The target is the doublecortin domain of human doublecortin domain-containing protein 2.

Target sequence: KSVLVYRNGDPFYAGRRVVIHEKKVSSFEVFLKEVTGGVQAPFGAVRNIYTPRTGHRIRKLDQIQSGGNYVAGGQEAFKKLNYL

Starting antibody Fv, numbered sequentially along each chain: VH: EVQLLESGGGLVQPGGSLRLSCAASGFTISNYFMSWVRQAPGKGLEWVSSIMWVDGDKYYADSVKGRFTISRDNSKNTLYLQMNSLRAEDTAVYYCAREPVSRQGRPDSMAVWGQGTTVTVSS VL: QAVLTQPASLSASPGASASLTCTLRSGLSFDYYYVYWYQQKPGSPPQYLLRYFDDSYKQQGSGVPSRFSGSKDASANAGILLISGLQSEDEADYYCMIYISVRGVFGGGTKLTVL

The two are predicted to dock like this:
Amino acid sequence: KSVLVYRNGDPFYAGRRVVIHEKKVSSFEVFLKEVTGGVQAPFGAVRNIYTPRTGHRIRKLDQIQSGGNYVAGGQEAFKKLNYL
Amino acid sequence: EVQLLESGGGLVQPGGSLRLSCAASGFTISNYFMSWVRQAPGKGLEWVSSIMWVDGDKYYADSVKGRFTISRDNSKNTLYLQMNSLRAEDTAVYYCAREPVSRQGRPDSMAVWGQGTTVTVSS
Amino acid sequence: QAVLTQPASLSASPGASASLTCTLRSGLSFDYYYVYWYQQKPGSPPQYLLRYFDDSYKQQGSGVPSRFSGSKDASANAGILLISGLQSEDEADYYCMIYISVRGVFGGGTKLTVL
């Protein structure tokens, strides 16, 4: 599956396509590592994944839908912006 | 109609201070990413500082960090740049700009620039 | 080492096209950035022209003619502003810009002369 990932707090970032290969991405923690590499955010390691409109935390891999849009964050609080 | 009007420029000696003001009309500055951009005589554009609508987070170019302070007064719809410890290389026209992003995101923005105010730092 | 490099000048004839390049330094990839373009005429403040990330994520500035368009050249690590059907009023300085996070970075500017 393929998702578009934004950076928390950055209204200028266009989003980065991250491809999730079922064989390689078996857990949410592995997903976070893949997103960390794909987004290369200034906050470093991605610790949290949020929904873009309301900032609900995504905690399980099965909550990630192909074609979905998500916001990657480090340890900071979700910053509500219009990411799209 | 959207307008930005800068003021407060002038002639100042090295080491001196100035405060620039940018009065905004036709929109609410606390909804936008607001910036100061400068242009030295005969030179290109240089981003100086920005203030974000969320939490009023402030950002500075390395060349001015520690010397300049951006702020806003939402009740007066006015952006400020306090410039301390001025140097000759700070001589420029200073523009106030509404960046092409806002609280509502990128599609609702159009960049708007003021006419600029001139700062000359000279003995 | 400049982050964005633009040629200092470019000349083109009325009715022709001008292709203005904005090259991002090695170690950074334009794949991650919108390129923003601004026009500045003598004695005036800059004006926003457009931004371009890819064909799905782009925006034309309000009132900016469609003969202005953005693109990228991935092999050159460059943003491109294309101005077709050049008119005398297109003679101006053109600046590209990116945001690295929320910090603005401008190129040095290109003076376009329409002869």

All structures and outcomes here come from a model that predicts and scores the interface, and none has been confirmed by experiment.

## Mutant 1

VH V54→S / VH G105→L / VL V102→G ranks lower than the starting design, which remains the template, the best design so far and the base for the next edits. The edits make CDR-H2 more polar, add bulk to CDR-H3 and remove a side chain from CDR-L3. Neither design docks reliably in the model, so contacts cannot explain the difference.

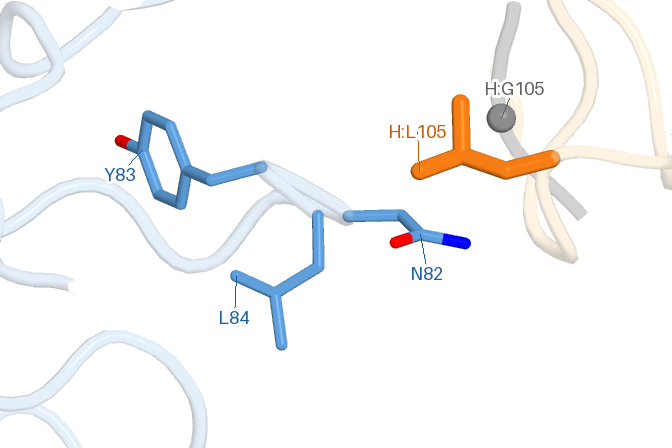
VH G105→L near target N82, Y83 and L84, with the old side chain in gray, the new one in orange and target residues in blue. Each close-up shows one of several predicted models, with close polar atoms joined by dashes; the description keeps to bonds found in a majority of the models.

## Mutant 2

VH M52→H / VL Y34→F / VL S101→H is predicted to diminish binding. Histidines enter CDR-H2 and CDR-L3, while VL 34 in CDR-L1 loses its hydroxyl but keeps its ring. The placement on the target is uncertain both before and after, leaving the cause open.

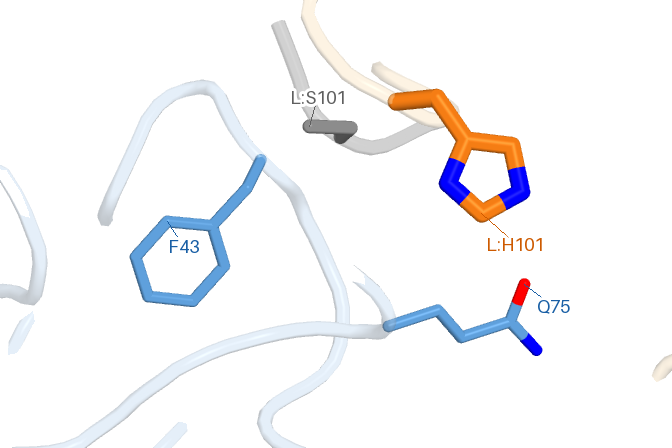
VL S101→H near target F43 and Q75, with the old binder overlaid on the new pose.

## Mutant 3

VH R103→K / VH R106→P / VL Y32→D is inferior by the score. CDR-H3 loses a positive charge and gains a rigid proline, and CDR-L1 trades an aromatic ring for an acid. The model again finds no dependable binding mode to interpret.

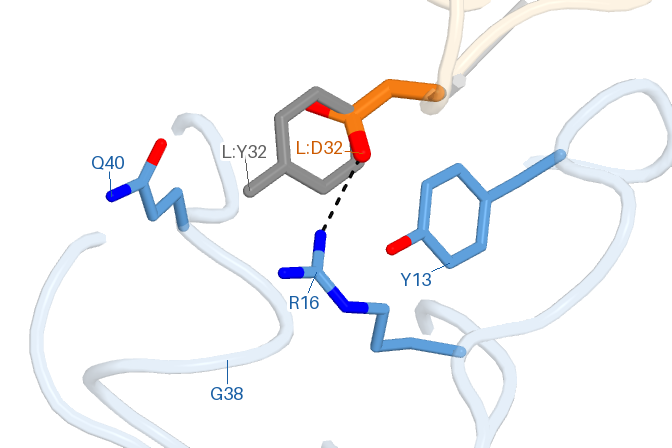
VL Y32→D with target Y13, R16, G38 and Q40.

## Mutant 4

VL Y34→V / VL F53→H / VL Y99→H gives a large predicted gain and becomes the template. A defined pose emerges, in which VL H99 in CDR-L3 rests against target F12 and VL H53 in CDR-L2 against target A14. VL V34 only grazes these target loop residues.

Each edit shrinks an aromatic side chain, which may make room for the target loop while the histidines preserve flat packing surfaces. The gain cannot be assigned to any one edit.

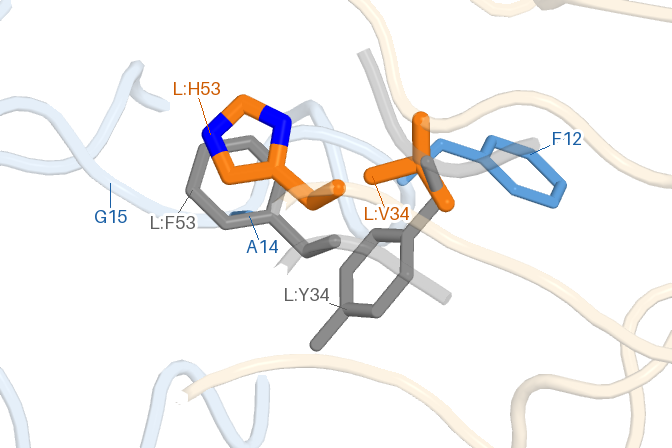
VL F53→H / VL Y34→V with target F12, A14 and G15.

## Mutant 5

VH S102→P / VH R103→K / VL S29→W ranks about level with the template and is not carried forward. In CDR-H3, VH P102 meets target P11 and F12, where serine had no lasting contact. VH K103 exchanges the arginine's faint contact with target N82 for packing against Y6 and L84 and a hydrogen bond to Y6. VL W29 in CDR-L1 only brushes target Q40.

CDR-H2 also gains contacts, but VH E99 leaves target F12 and VH V101 leaves P11 and F12, so the changes may cancel.

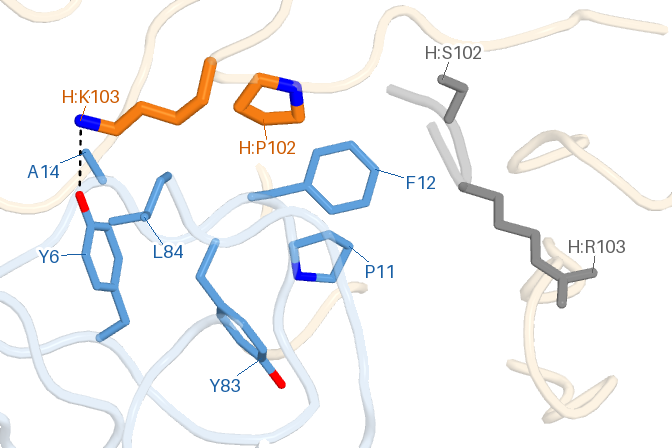
VH R103→K / VH S102→P with target Y6, P11, F12 and L84.

## Mutant 6

VH W53→L / VH D57→W / VL Y32→E produces a predicted loss. In CDR-H2, VH L53 keeps the tryptophan's contact with target L81 but not P11, and VH W57 replaces a salt bridge to target K79 with simple packing. VL E32 forms salt bridges to target R7 and R16, giving up the tyrosine's packing against R16 and Q40 and its hydrogen bond to Q40.

The pose shifts, and VL D31 loses its own salt bridge to target R16. The new charge pairs apparently do not make up for what is displaced.

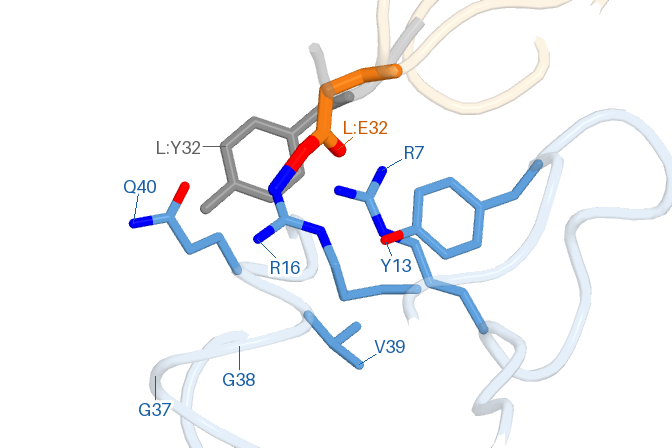
VL Y32→E with target R7, R16 and Q40.

## Mutant 7

VH M52→E / VL S29→W / VL Y32→G is predicted to boost binding, and the template takes up all three edits. VH E52 in CDR-H2 trades the methionine's contact with target P11 for a salt bridge to K79. VL W29 lies against target R16, G38 and Q40, where serine had no stable partner. VL G32 gives up the tyrosine's contacts with target R16 and Q40 but forms a main-chain hydrogen bond with the backbone of A14. Nearby, VL Y33 gains a hydrogen bond to target R7.

VL W29 engages more fully than in mutant 5, plausibly because removing VL Y32 frees the surface around target R16 and Q40.

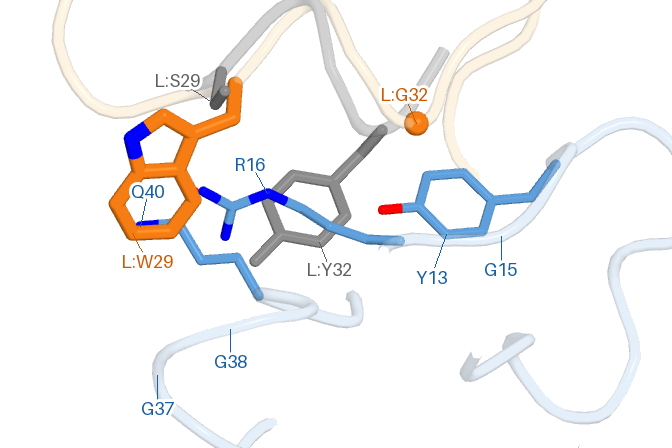
VL Y32→G / VL S29→W with target R16, G38 and Q40.

## Mutant 8

With VH E52→T / VH V101→G / VL V34→Y, the design ranks far lower. VH T52 loses the salt bridge to target K79, and VH G101 loses the valine's contacts with target P11 and F12. The restored VL Y34 presses on target A14, which valine only skimmed.

The pose moves, and VH D55 replaces VH D57 as a partner for target K79. Lost charge pairing, lost packing and crowding at VL 34 could each contribute.

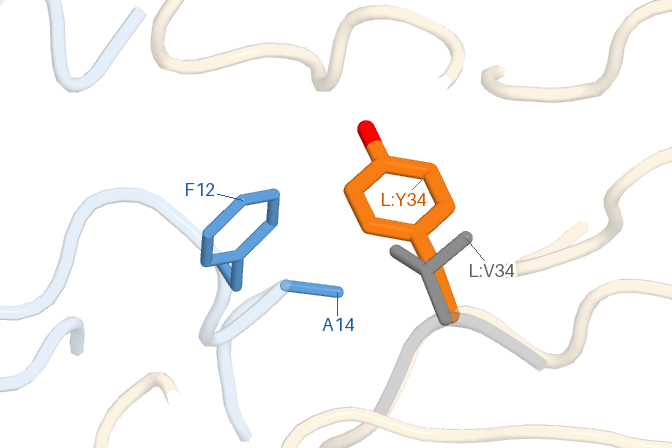
VL V34→Y with target F12 and A14.

## Mutant 9

VH K58→T / VH S102→P / VH R103→K is superior by the score and becomes the template. The former serine and arginine only grazed target N82. Now VH P102 sits against target P11 and F12, taking over from VH V101, and VH K103 lies along target Y6 and L84. VH 58 in CDR-H2 has no persistent target contact before or after.

Proline may stiffen CDR-H3 while offering a nonpolar ring. However, the same CDR-H3 edits appear in mutant 5 without a net gain, so the surrounding sequence or an indirect effect of VH T58 may matter.

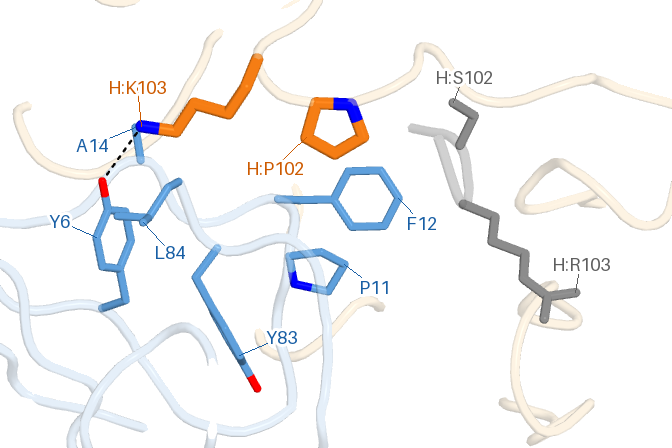
VH R103→K / VH S102→P near target Y6, P11, F12 and L84.

## Mutant 10

By the model, VL D31→W / VL G32→F / VL H99→S is far less likely to bind. In the template, these positions supply a salt bridge to target R16, the backbone hydrogen bond with A14 and packing against F12, respectively. The mutant can no longer be placed reliably. Large rings may crowd CDR-L1, and serine is probably too short to cover target F12.

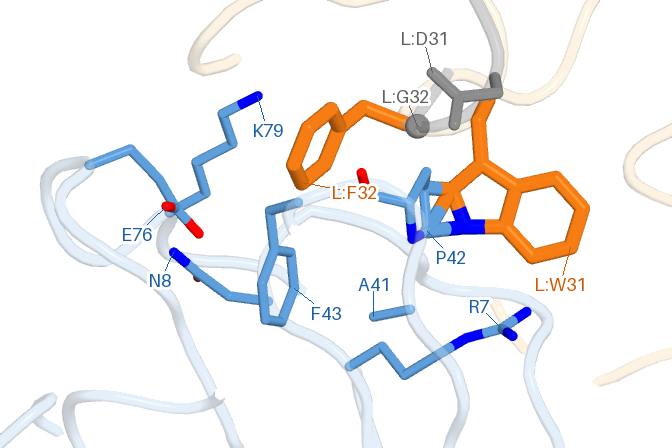
VL G32→F / VL D31→W near target R7, P42 and F43, with the old binder overlaid on the new pose.

## Mutant 11

A large predicted loss follows VL G32→Y / VL H53→W / VL H99→R. Larger residues replace the glycine and histidine that meet target A14, a flexible cation replaces the ring against target F12, and no trustworthy pose remains. Crowding is a reasonable inference, although VL Y32 is compatible with a defined pose in mutant 4, where VL 29 is still serine.

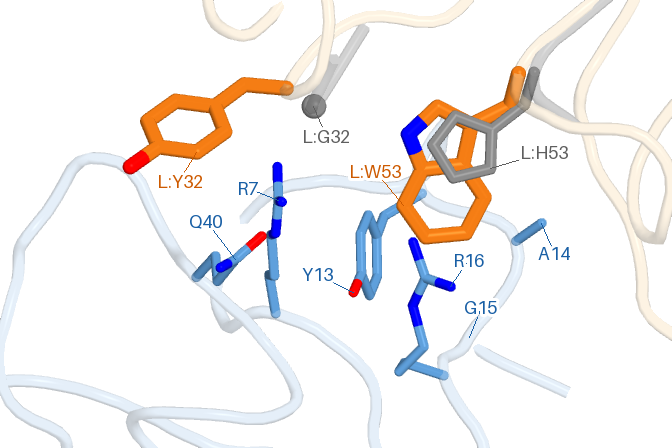
VL H53→W / VL G32→Y with target Y13, A14, R16 and Q40.

## Mutant 12

VH D55→Y / VL D31→Y / VL G32→L is far inferior by the score. VH Y55 contacts target K79 more fully than the aspartate did, but VH E52 loses its salt bridge there. VL Y31 still lies against target R16, with a hydrogen bond in place of the salt bridge. VL L32 reaches target Q40 but lacks the backbone bond with A14, and VL W29 comes away from target R16.

Added packing, including new contacts with target L81, seems a poor substitute for these polar interactions.

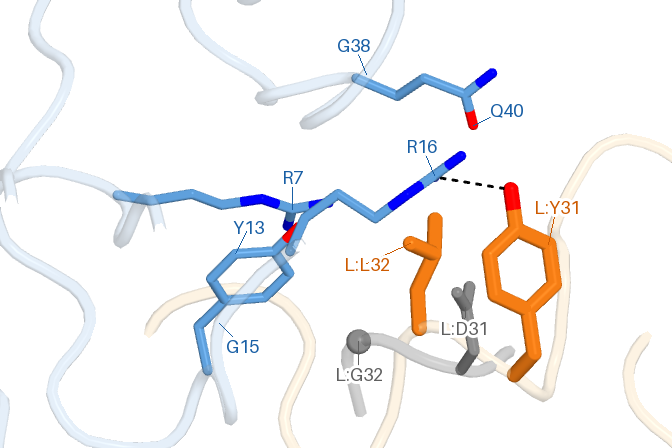
VL G32→L / VL D31→Y with target G15, R16 and Q40.

## Mutant 13

VH F33→I / VL D31→Y / VL H99→V is predicted to diminish binding sharply. In the template, VH F33 in CDR-H1 covers target P11 and F12, VL H99 also meets F12, and VL D31 pairs with target R16. The mutant's pose is too uncertain to read. Branched aliphatic side chains may fit target F12 less well than rings do, but the lost charge is an equally possible cause.

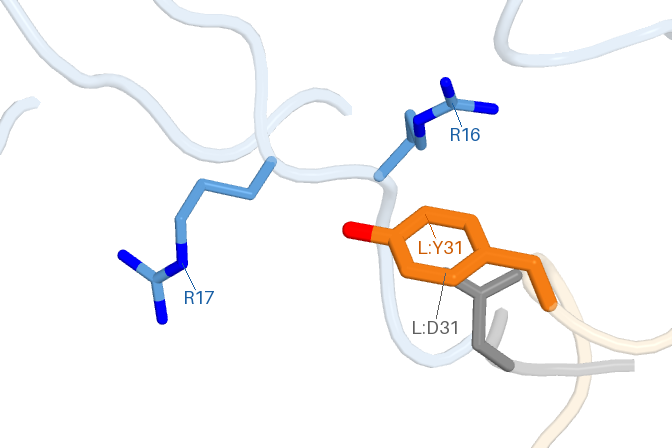
VL D31→Y with target R16 and R17.

## Mutant 14

VH D55→E / VL W29→Y / VL H99→Y ranks lower than the template. VH E55 loses a marginal contact with target K79. VL Y29 lies against target R16, G38 and Q40 but lacks the tryptophan's hydrogen bond to Q40. VL Y99 contacts target F12, as histidine does.

These conservative edits preserve most contacts. The missing hydrogen bond or the larger ring at VL 99 may account for the decline.

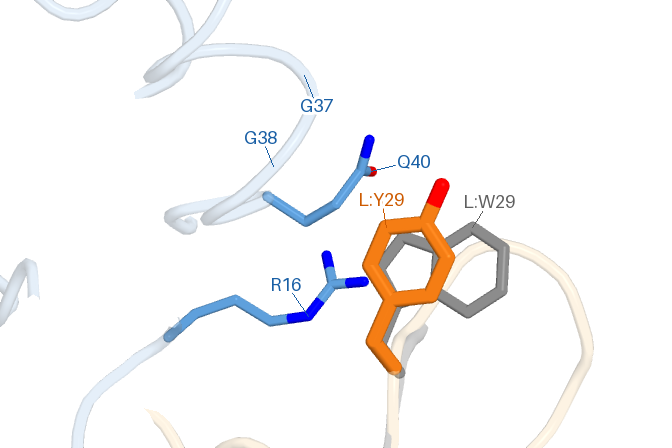
VL W29→Y with target R16, G38 and Q40.

## Mutant 15

VL W29→S / VL V34→F / VL H53→N makes the design much less likely to bind, by the model. VL S29 loses the tryptophan's hold on target R16 and Q40. VL F34 bears on target A14 more than valine did, and VL N53 keeps the histidine's contact with that residue.

VL D31 also stops packing against target R16, and VL Y33 loses its hydrogen bond to target R7, suggesting that CDR-L1 as a whole seats less well. As in mutant 8, a ring at VL 34 adds contact within a design that fares worse.

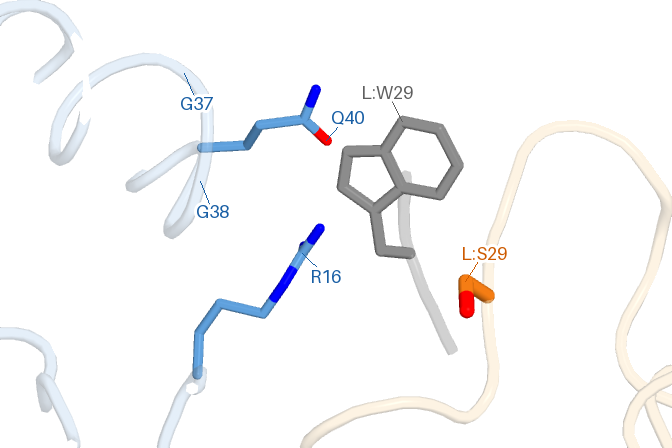
VL W29→S with target R16, G38 and Q40.

## Mutant 16

For VH P102→Y / VL W29→D / VL H99→I, the predicted loss is large. The edits remove the proline against target P11 and F12, the indole against R16 and Q40, and the histidine against F12. An aspartate might in principle pair with target R16, but the model settles on no clear pose, so neither that pairing nor the cause of the loss can be assessed.

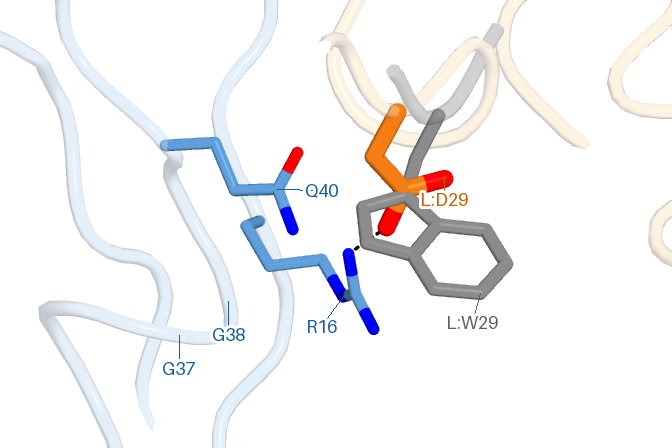
VL W29→D with target R16, G38 and Q40.

## Mutant 17

VH P102→G / VL W29→S / VL H99→Y ranks far lower. VH G102 forms a backbone hydrogen bond to target N82 in place of the proline's packing against P11 and F12, and neighboring VH K103 leaves target L84. VL S29 retains only a glancing contact with target R16, while VL Y99 stays on target F12.

Mutant 14 shares VL Y99 and declines less, which hints that stripping the rings from VH 102 and VL 29 adds to the cost.

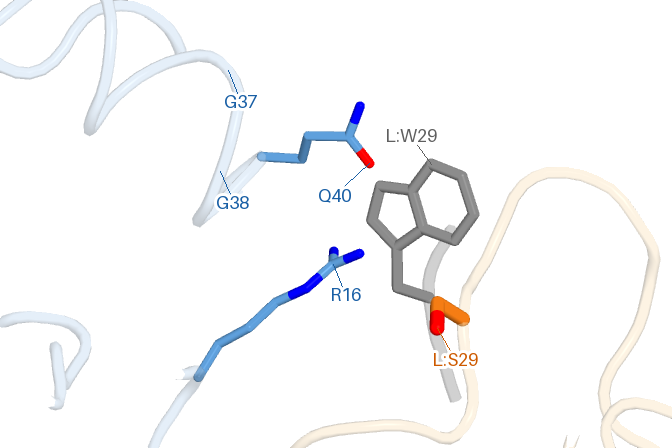
VL W29→S near target R16, G37, G38 and Q40.

## Mutant 18

VH D57→F / VH E99→Y / VL D31→Y is predicted to diminish binding greatly. Aromatic residues replace three acids, and the Fv adopts a different pose. VH F57 lies against target N82 instead of pairing with K79. VL Y31 leaves target R16 to pack and hydrogen-bond with Q40, while VH Y99 in CDR-H3 keeps the glutamate's contact with target F12. The lost salt bridges may have helped to orient the Fv.

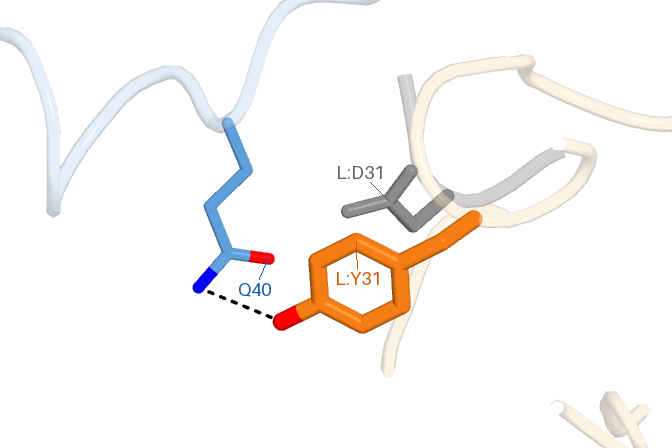
VL D31→Y near target Q40, with the old binder overlaid on the new pose.

## Final design and target preferences

Mutant 9 is the best design overall and ranks far higher than the start. Accumulated through mutants 4, 7 and 9, its edits are VH M52→E / VH K58→T / VH S102→P / VH R103→K / VL S29→W / VL Y32→G / VL Y34→V / VL F53→H / VL Y99→H. Its interface is predicted with moderate confidence.

Final sequence: VH: EVQLLESGGGLVQPGGSLRLSCAASGFTISNYFMSWVRQAPGKGLEWVSSIEWVDGDTYYADSVKGRFTISRDNSKNTLYLQMNSLRAEDTAVYYCAREPVPKQGRPDSMAVWGQGTTVTVSS VL: QAVLTQPASLSASPGASASLTCTLRSGLWFDGYVVYWYQQKPGSPPQYLLRYHDDSYKQQGSGVPSRFSGSKDASANAGILLISGLQSEDEADYYCMIHISVRGVFGGGTKLTVL

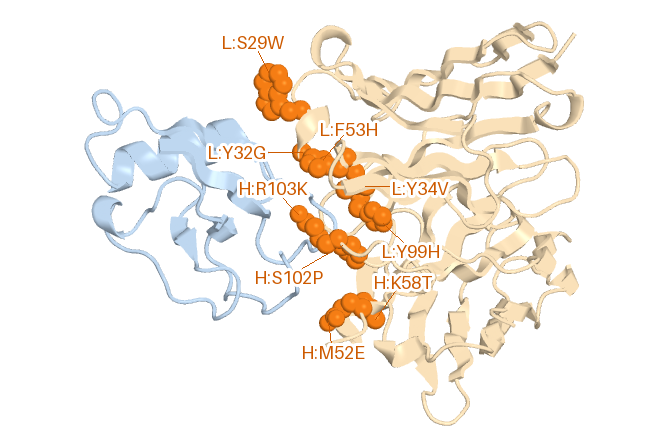
The final complex, with the target in pale blue, the binder in pale orange and side chains that differ from the start as orange spheres.

Because every mutant combines edits, preferences at single positions remain inferences. The predictions favor a close fit around the target loop from D10 to A14. Rings at VH F33, VH P102 and VL H99 surround target F12, supported by VH E99 and VL V102. Near target A14, they favor compact residues: glycine at VL 32 for the backbone hydrogen bond, valine at VL 34 and histidine at VL 53, with VL Y57 adding packing.

Around this center, the predictions favor acids facing the target's basic residues, with VH E52 and VH D57 at K79 and VL D31 at R16. They also favor tryptophan at VL 29 over target R16 and Q40. VL Y33, which is never varied, hydrogen-bonds to target R7, and the long side chain of VH K103 reaches target Y6 and L84.

By the model, the changes to avoid are replacing the salt-bridging acids with aromatics, adding bulk at VL 32 or VL 34, shrinking VL W29, and replacing VH P102 or VL H99.